Side-chain changes in a minibinder against a bacterial JAB domain-containing protein

The binder covered a surface of helices and adjoining loops on a bacterial JAB domain-containing protein, where nonpolar and aromatic side chains lay among charged ones. It was a two-helix, 63-residue minibinder whose first helix made most of the contacts.

Target sequence: MIAPEQVSRILLPRPNRQEILQHCERKLAGNYLPGEARDRRACGLVAGVQMEHTLDVKRIMELKRNVRDQEPYKTYMDRIMNQYAVPSKTPLSQRGWITDPVELKECCDRCDKDNLIILGTYHTHIVPWEHDPARDTPTRLDTVLARSSNLFSFIVSMVDQTRPIIRAFYEGSTEKETLIVIRDNHRLGTN

Starting binder sequence: MSRRSRRSNRRMYLKIVSPLLRPFLKELFGDFDVDDLSDEQIDIIEESIEFFRKKNLKFLKKF

Predicted starting complex, target first:
Amino acid sequence: MIAPEQVSRILLPRPNRQEILQHCERKLAGNYLPGEARDRRACGLVAGVQMEHTLDVKRIMELKRNVRDQEPYKTYMDRIMNQYAVPSKTPLSQRGWITDPVELKECCDRCDKDNLIILGTYHTHIVPWEHDPARDTPTRLDTVLARSSNLFSFIVSMVDQTRPIIRAFYEGSTEKETLIVIRDNHRLGTN
Amino acid sequence: MSRRSRRSNRRMYLKIVSPLLRPFLKELFGDFDVDDLSDEQIDIIEESIEFFRKKNLKFLKKF
């Protein structure tokens, strides 16, 4: 298997792109499912297969639970955010996302059953910044959290909800963007 | 047919969750590298996740 940082493109079928966007739009509109974090931001997983220098996306998995304020995760996130997060009027307890490890394990098990690997994560940026109005690249915090993960960070900019942007960065590094190629084809082997 | 996903997903899982426990596990493991975890350390990490899950559920039931 080629090292993940040597991947040159990510094939994203249009239905999977639409799944990401529908999740992001639903959360942004405040339409929360039972048991789901009541948070306008969306987080999820991208799963599929690697074919040499290409990642072929096969599955989008929405993440429902944010454990950021539960110990021991709160202690970790508070430290990281105090060091790396952009200053904000938003209370610290309402900032940051840590996926529930139990939910993540369930996702891993489902992917294993279907012979898929988790390729990356996605999350939304919804608030424009003066010097970064598009918000379509990783923040410093995004990079720190993705470091050493061997995962691609899919940044979904929803600052303009009529023109969402999805870009992919290896381990959240702004210097390691990977091309997303949108495909108009059916999902194969997804049942 | 691909056989690669089970080991790759378990390694990815540990890479994501192990650092989250670093404040808790630092006294037991010292500084640790996720790529060098022993089977015993992995067991302790998984047990710790379950411990906190139960503790957080018990706390919520008090309300």

All structures and outcomes here were computed predictions, not laboratory measurements. Each candidate was made from, and compared with, the best design so far. Changed residues always belong to the binder, and the partners they touch to the target.

Candidate 1. R4S and P19M altered the first helix, where R4 had no stable partner and P19 only grazed target Y76. Computed binding went down. M19 rested against Y76, but binder I16, F52 and N56 each lost an interaction, which may have outweighed that gain.

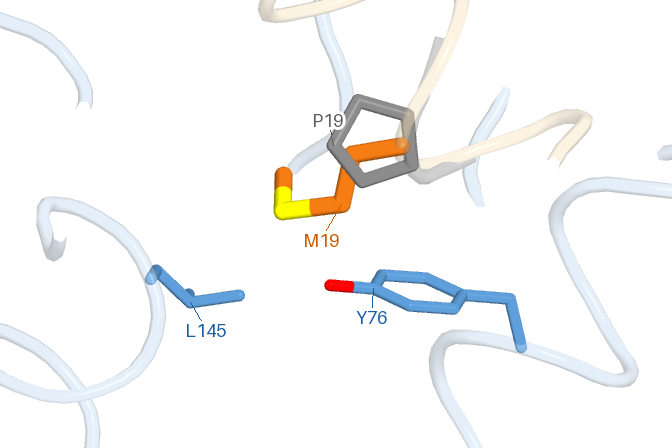
P19M near target Y76 and L145, with the old side chain gray, the new one orange and target residues blue. Dashes in these pictures mark polar contacts in a single prediction; the text follows the consensus of the predictions, so the two can differ.

Candidate 2. N9H and L20F replaced two well-connected residues. N9 had touched C108 and I117 and hydrogen-bonded to D112 and the backbone of L116 and I118, while L20 lay against Y73, Y76 and I98. Computed binding went down sharply, and the binder could not be placed reliably. Either larger ring might have fitted poorly, and histidine probably could not reproduce the amide's hydrogen bonds.

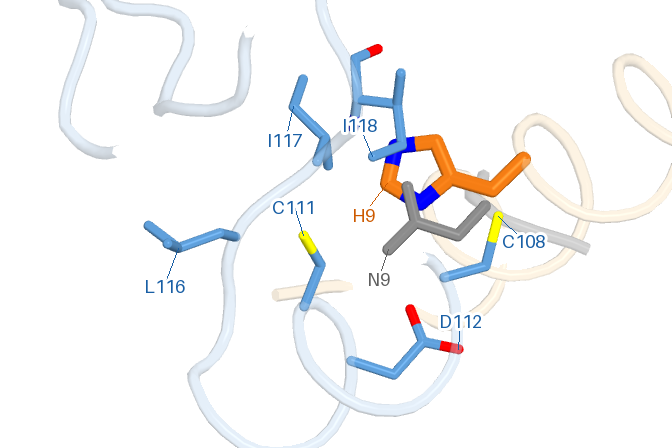
N9H among target C108, D112, L116, I117 and I118.

Candidate 3. S8V and P19Y changed residues that only brushed I117 and Y76, respectively. Computed binding went far down. The binder's placement became uncertain, leaving no contacts to explain why.

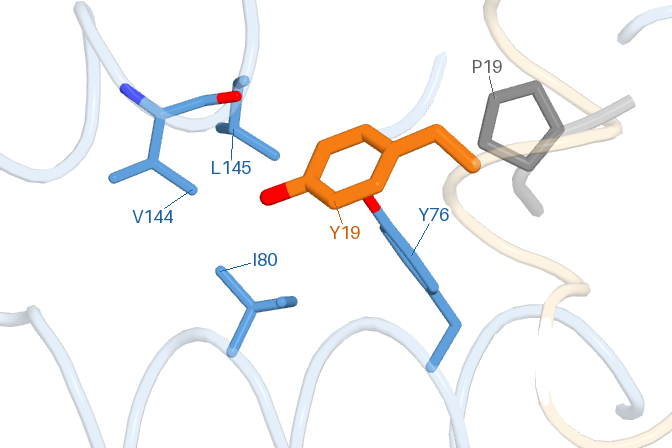
P19Y laid onto the earlier design's pose, near target Y76, V144 and L145.

Candidate 4. S8K and P19R replaced the same lightly engaged pair beside I117 and Y76. Computed binding went up, making this the best design so far. K8 lay against I117, while R19 met Y76 and hydrogen-bonded to the backbone of L145 and R147. Arginine's long reach and hydrogen-bond donors suit exposed carbonyls, which might explain why it fared better than methionine or tyrosine, although K8 could share the credit.

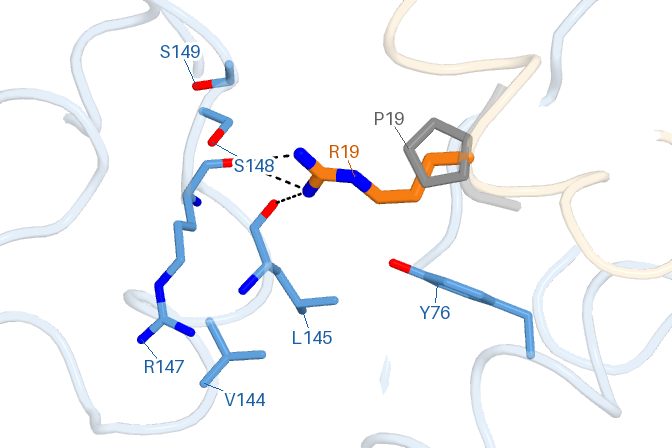
P19R with target Y76, V144, L145 and R147.

Candidate 5. I49G and F52L shrank second-helix residues that had touched P101 and P72, respectively. Computed binding stayed about level, and neither change was kept. L52 still reached P72, while G49 merely grazed V102. New contacts, including binder E46 with target K105 and binder E50 with target V102, may have offset the lost bulk.

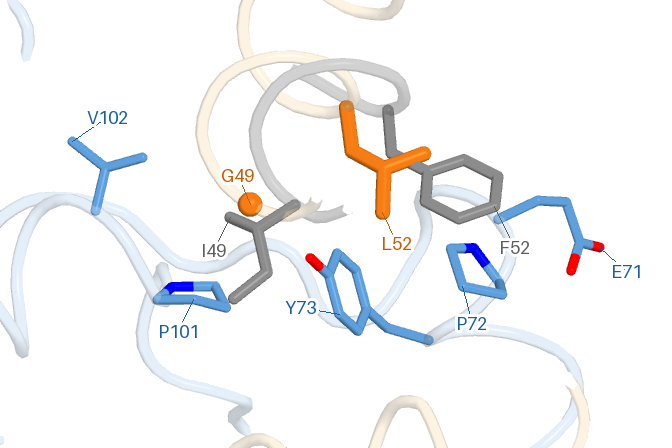
F52L and I49G near target P72, P101 and V102.

Candidate 6. K8F and M12V changed the lysine beside I117 and the methionine against I118 and L151. Computed binding went down. Both replacements retained those partners, but binder R11 lost its hydrogen bond to target N150, and second-helix contacts loosened. The shorter valine may have filled its nonpolar site less well, though its effect was not isolated.

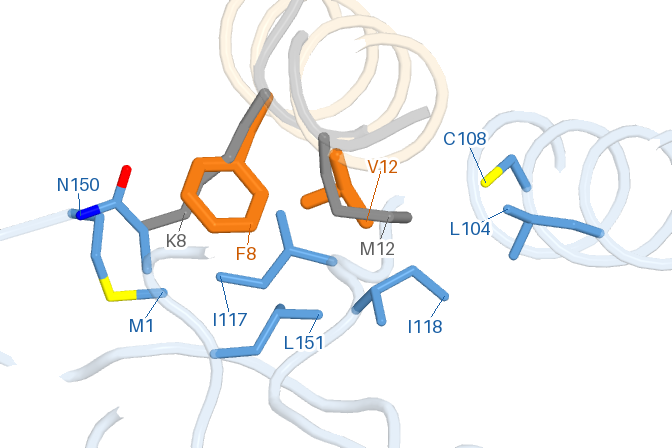
K8F and M12V near target I117, I118 and L151.

Candidate 7. K15Q replaced a lysine hydrogen-bonded to N150 and the S148 backbone, and L20V shortened the leucine against Y73, Y76 and I98. There was little change in computed binding, and the pair was not retained. Q15 kept only the S148 bond, while V20 kept all three partners, suggesting that a smaller branched hydrocarbon sufficed there.

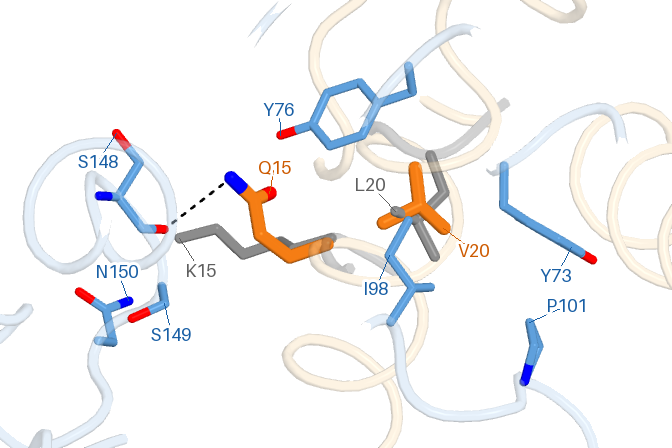
L20V and K15Q near target Y73, Y76, I98, S148 and N150.

Candidate 8. Y13W enlarged the ring lying on L104 and K105, and L20Q put an amide in place of the leucine against Y73, Y76 and I98. Computed binding went down steeply, with no dependable binding arrangement. Burying a polar group in that nonpolar patch was a plausible cause, but this candidate alone could not clear tryptophan.

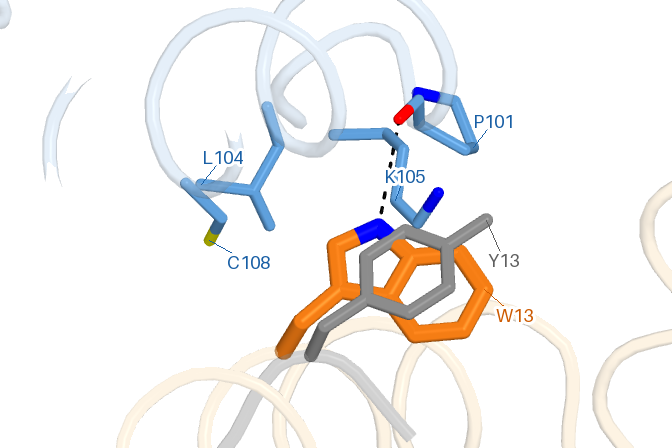
Y13W beside target P101, L104, K105 and C108.

Candidate 9. R6E reversed a charge touching D112, and L20M substituted an unbranched chain for the leucine at Y73, Y76 and I98. Computed binding went down. M20 retained those partners, but E6 hardly reached D112, and binder R7 came near the like-charged target K105. Repulsion between the two acids may have shifted the helix.

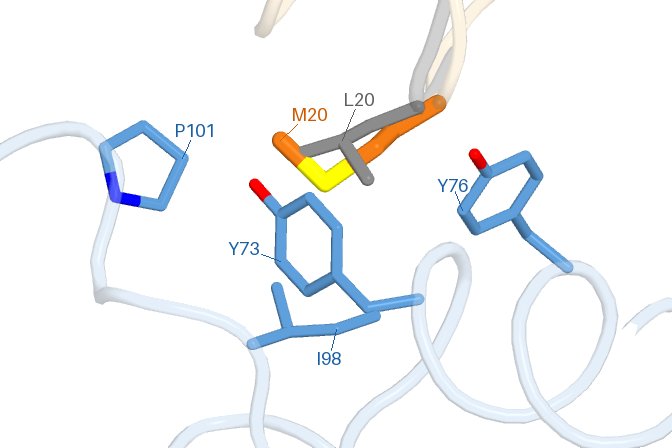
L20M among target Y73, Y76, I98 and P101.

Candidate 10. L20Y and L21R replaced adjacent leucines, the first against Y73, Y76 and I98 and the second against P72. Again computed binding went down. Both newcomers kept those partners and binder E46 formed a salt bridge with target K105, but binder I49 and F52 lost contact with target P101 and P72. The larger, more polar pair may have displaced the second helix.

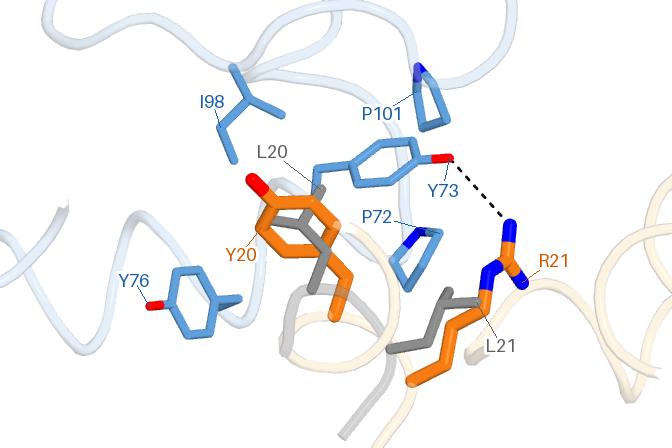
L20Y and L21R near target P72, Y73, Y76 and I98.

Candidate 11. R11K replaced an arginine hydrogen-bonded to N150, and I49T a second-helix isoleucine against P101. Computed binding went up, and both changes joined the best design so far. K11 had no lasting partner, while T49 stayed on P101. Binder M12, L21 and E50 gained contacts with target L104, Y73 and V102, respectively. The helices may have settled more closely, although similar contacts had appeared before without benefit.

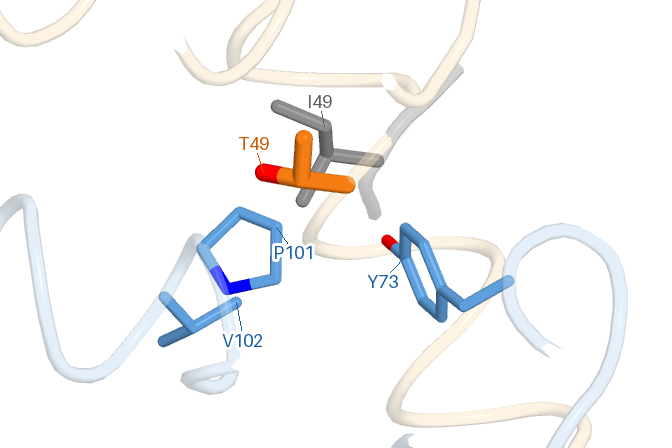
I49T near target Y73, P101 and V102.

Candidate 12. N9Y and R19I removed two sets of hydrogen bonds: N9's to D112 and the L116 and I118 backbone, and R19's to Y76 and the V144, L145 and R147 backbone. Computed binding went down heavily, and no trustworthy pose emerged. Isoleucine's side chain cannot hydrogen-bond and tyrosine is much bulkier than asparagine, so either could have been responsible.

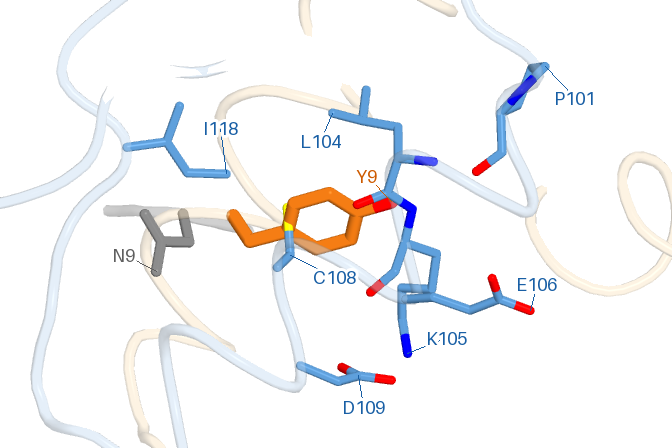
N9Y laid onto the earlier design's pose, near target L104, K105, C108 and I118.

Candidate 13. S5I changed a serine touching N115, and K62Y a second-helix lysine with no regular partner. Computed binding was essentially unchanged, so neither was adopted. I5 extended its contacts to L116 and I117, while Y62 remained unengaged. Extra nonpolar contact at this edge apparently added little.

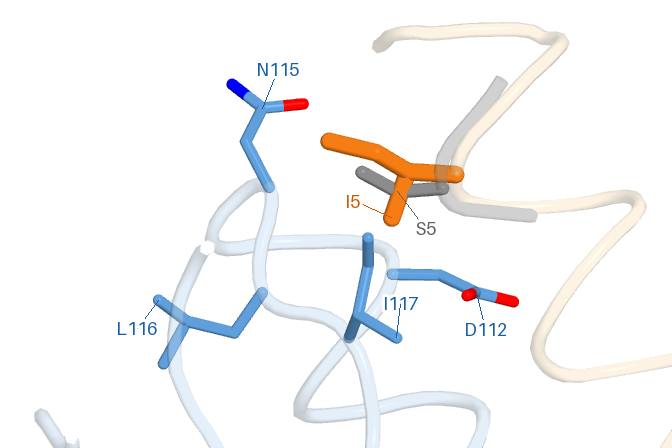
S5I beside target N115, L116 and I117.

Candidate 14. K11R restored arginine at a position then lacking a partner, and V17Q replaced the valine against P101. Computed binding went down by a large margin. R11 did not regain its hydrogen bond. Q17 still touched P101, but the contacts with target L104, Y73 and V102 gained in candidate 11 disappeared. The longer, polar glutamine may have disturbed the fit, and the reversion may also have contributed.

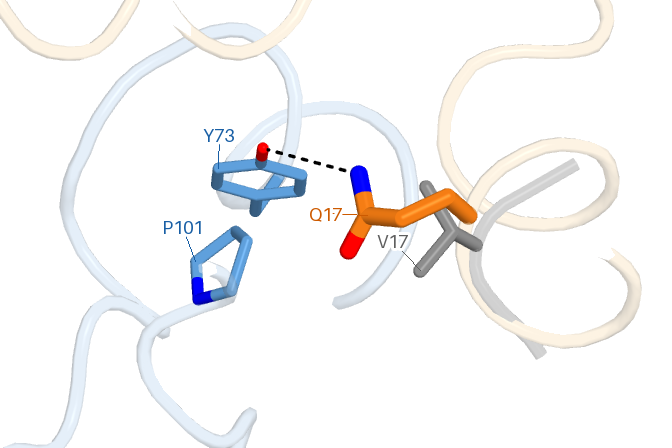
V17Q near target Y73 and P101.

Candidate 15. Y13W enlarged the tyrosine on L104 and K105, and L60Y replaced a second-helix leucine that skimmed Q70. Computed binding held steady, and the changes were set aside. W13 kept both partners, reached C108 and hydrogen-bonded to the P101 backbone, while Y60 stayed marginal. This tolerance of tryptophan pointed toward L20Q as the problem in candidate 8, although the parent designs differed.

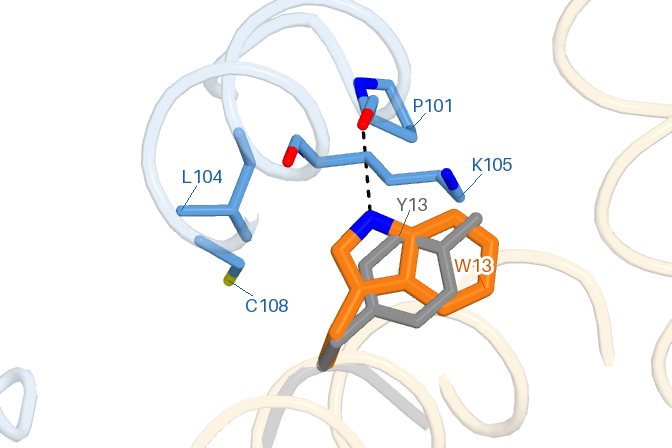
Y13W with target P101, L104, K105 and C108.

Candidate 16. L60Y and K62Y altered the binder's tail, where L60 lightly touched Q70 and K62 had no consistent partner. Computed binding scarcely moved, and the best design so far stood. Neither tyrosine made a stable contact, suggesting that the tail lay outside the useful interface.

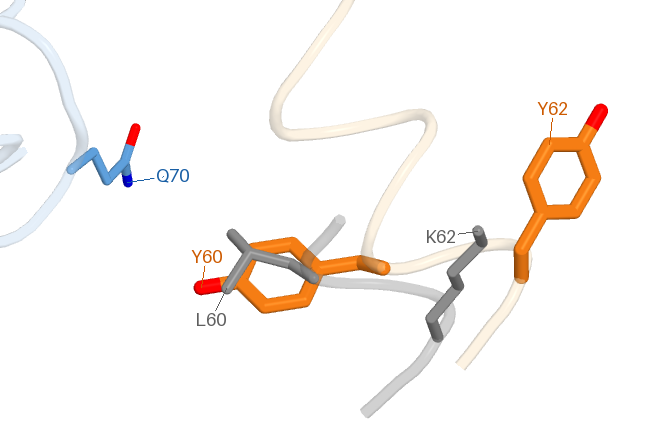
L60Y and K62Y with target Q70.

Candidate 17. Y13W and V17Q replaced the tyrosine on L104 and K105 and the valine on P101. Computed binding went down. W13 hydrogen-bonded to the P101 backbone and Q17 to Y73, but binder I16, L21 and E50 lost contact with target L104, Y73 and V102, respectively. Since tryptophan had been tolerated in candidate 15, glutamine was the likelier cause, perhaps gaining a hydrogen bond at the expense of nonpolar packing.

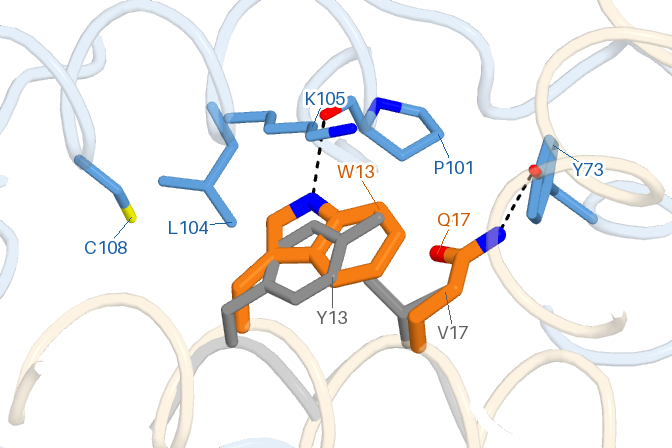
Y13W and V17Q near target Y73, P101, L104 and K105.

The best design overall was candidate 11, which carried S8K, R11K, P19R and I49T and had a confidently predicted interface and higher computed binding than the start.

Final binder sequence: MSRRSRRKNRKMYLKIVSRLLRPFLKELFGDFDVDDLSDEQIDIIEESTEFFRKKNLKFLKKF

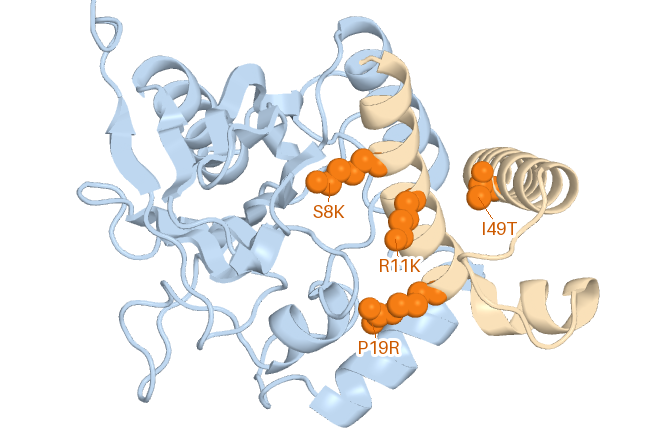
The final complex, with the target pale blue, the binder pale orange and side chains differing from the start as orange spheres.

The predictions favored a nonpolar first-helix face anchored by hydrogen bonds, although paired changes left individual contributions uncertain. The anchors were binder N9, a compact amide reaching target D112 and the L116 and I118 backbone, and binder R19, a long donor reaching target Y76 and the V144, L145 and R147 backbone. Between and beside them, the favored binder residues were methionine at 12 against target L104, I118 and L151, tyrosine or tryptophan at 13, valine at 17 against target P101, leucine or valine at 20 against target Y73, Y76 and I98, and leucine at 21. Lysine suited positions 8 and 11, and threonine 49, while the tail offered little. Predicted binding was lower in designs with rings at 9 or 20, glutamine at 17 or 20, methionine, tyrosine or isoleucine at 19, or an acid at 6 facing target D112.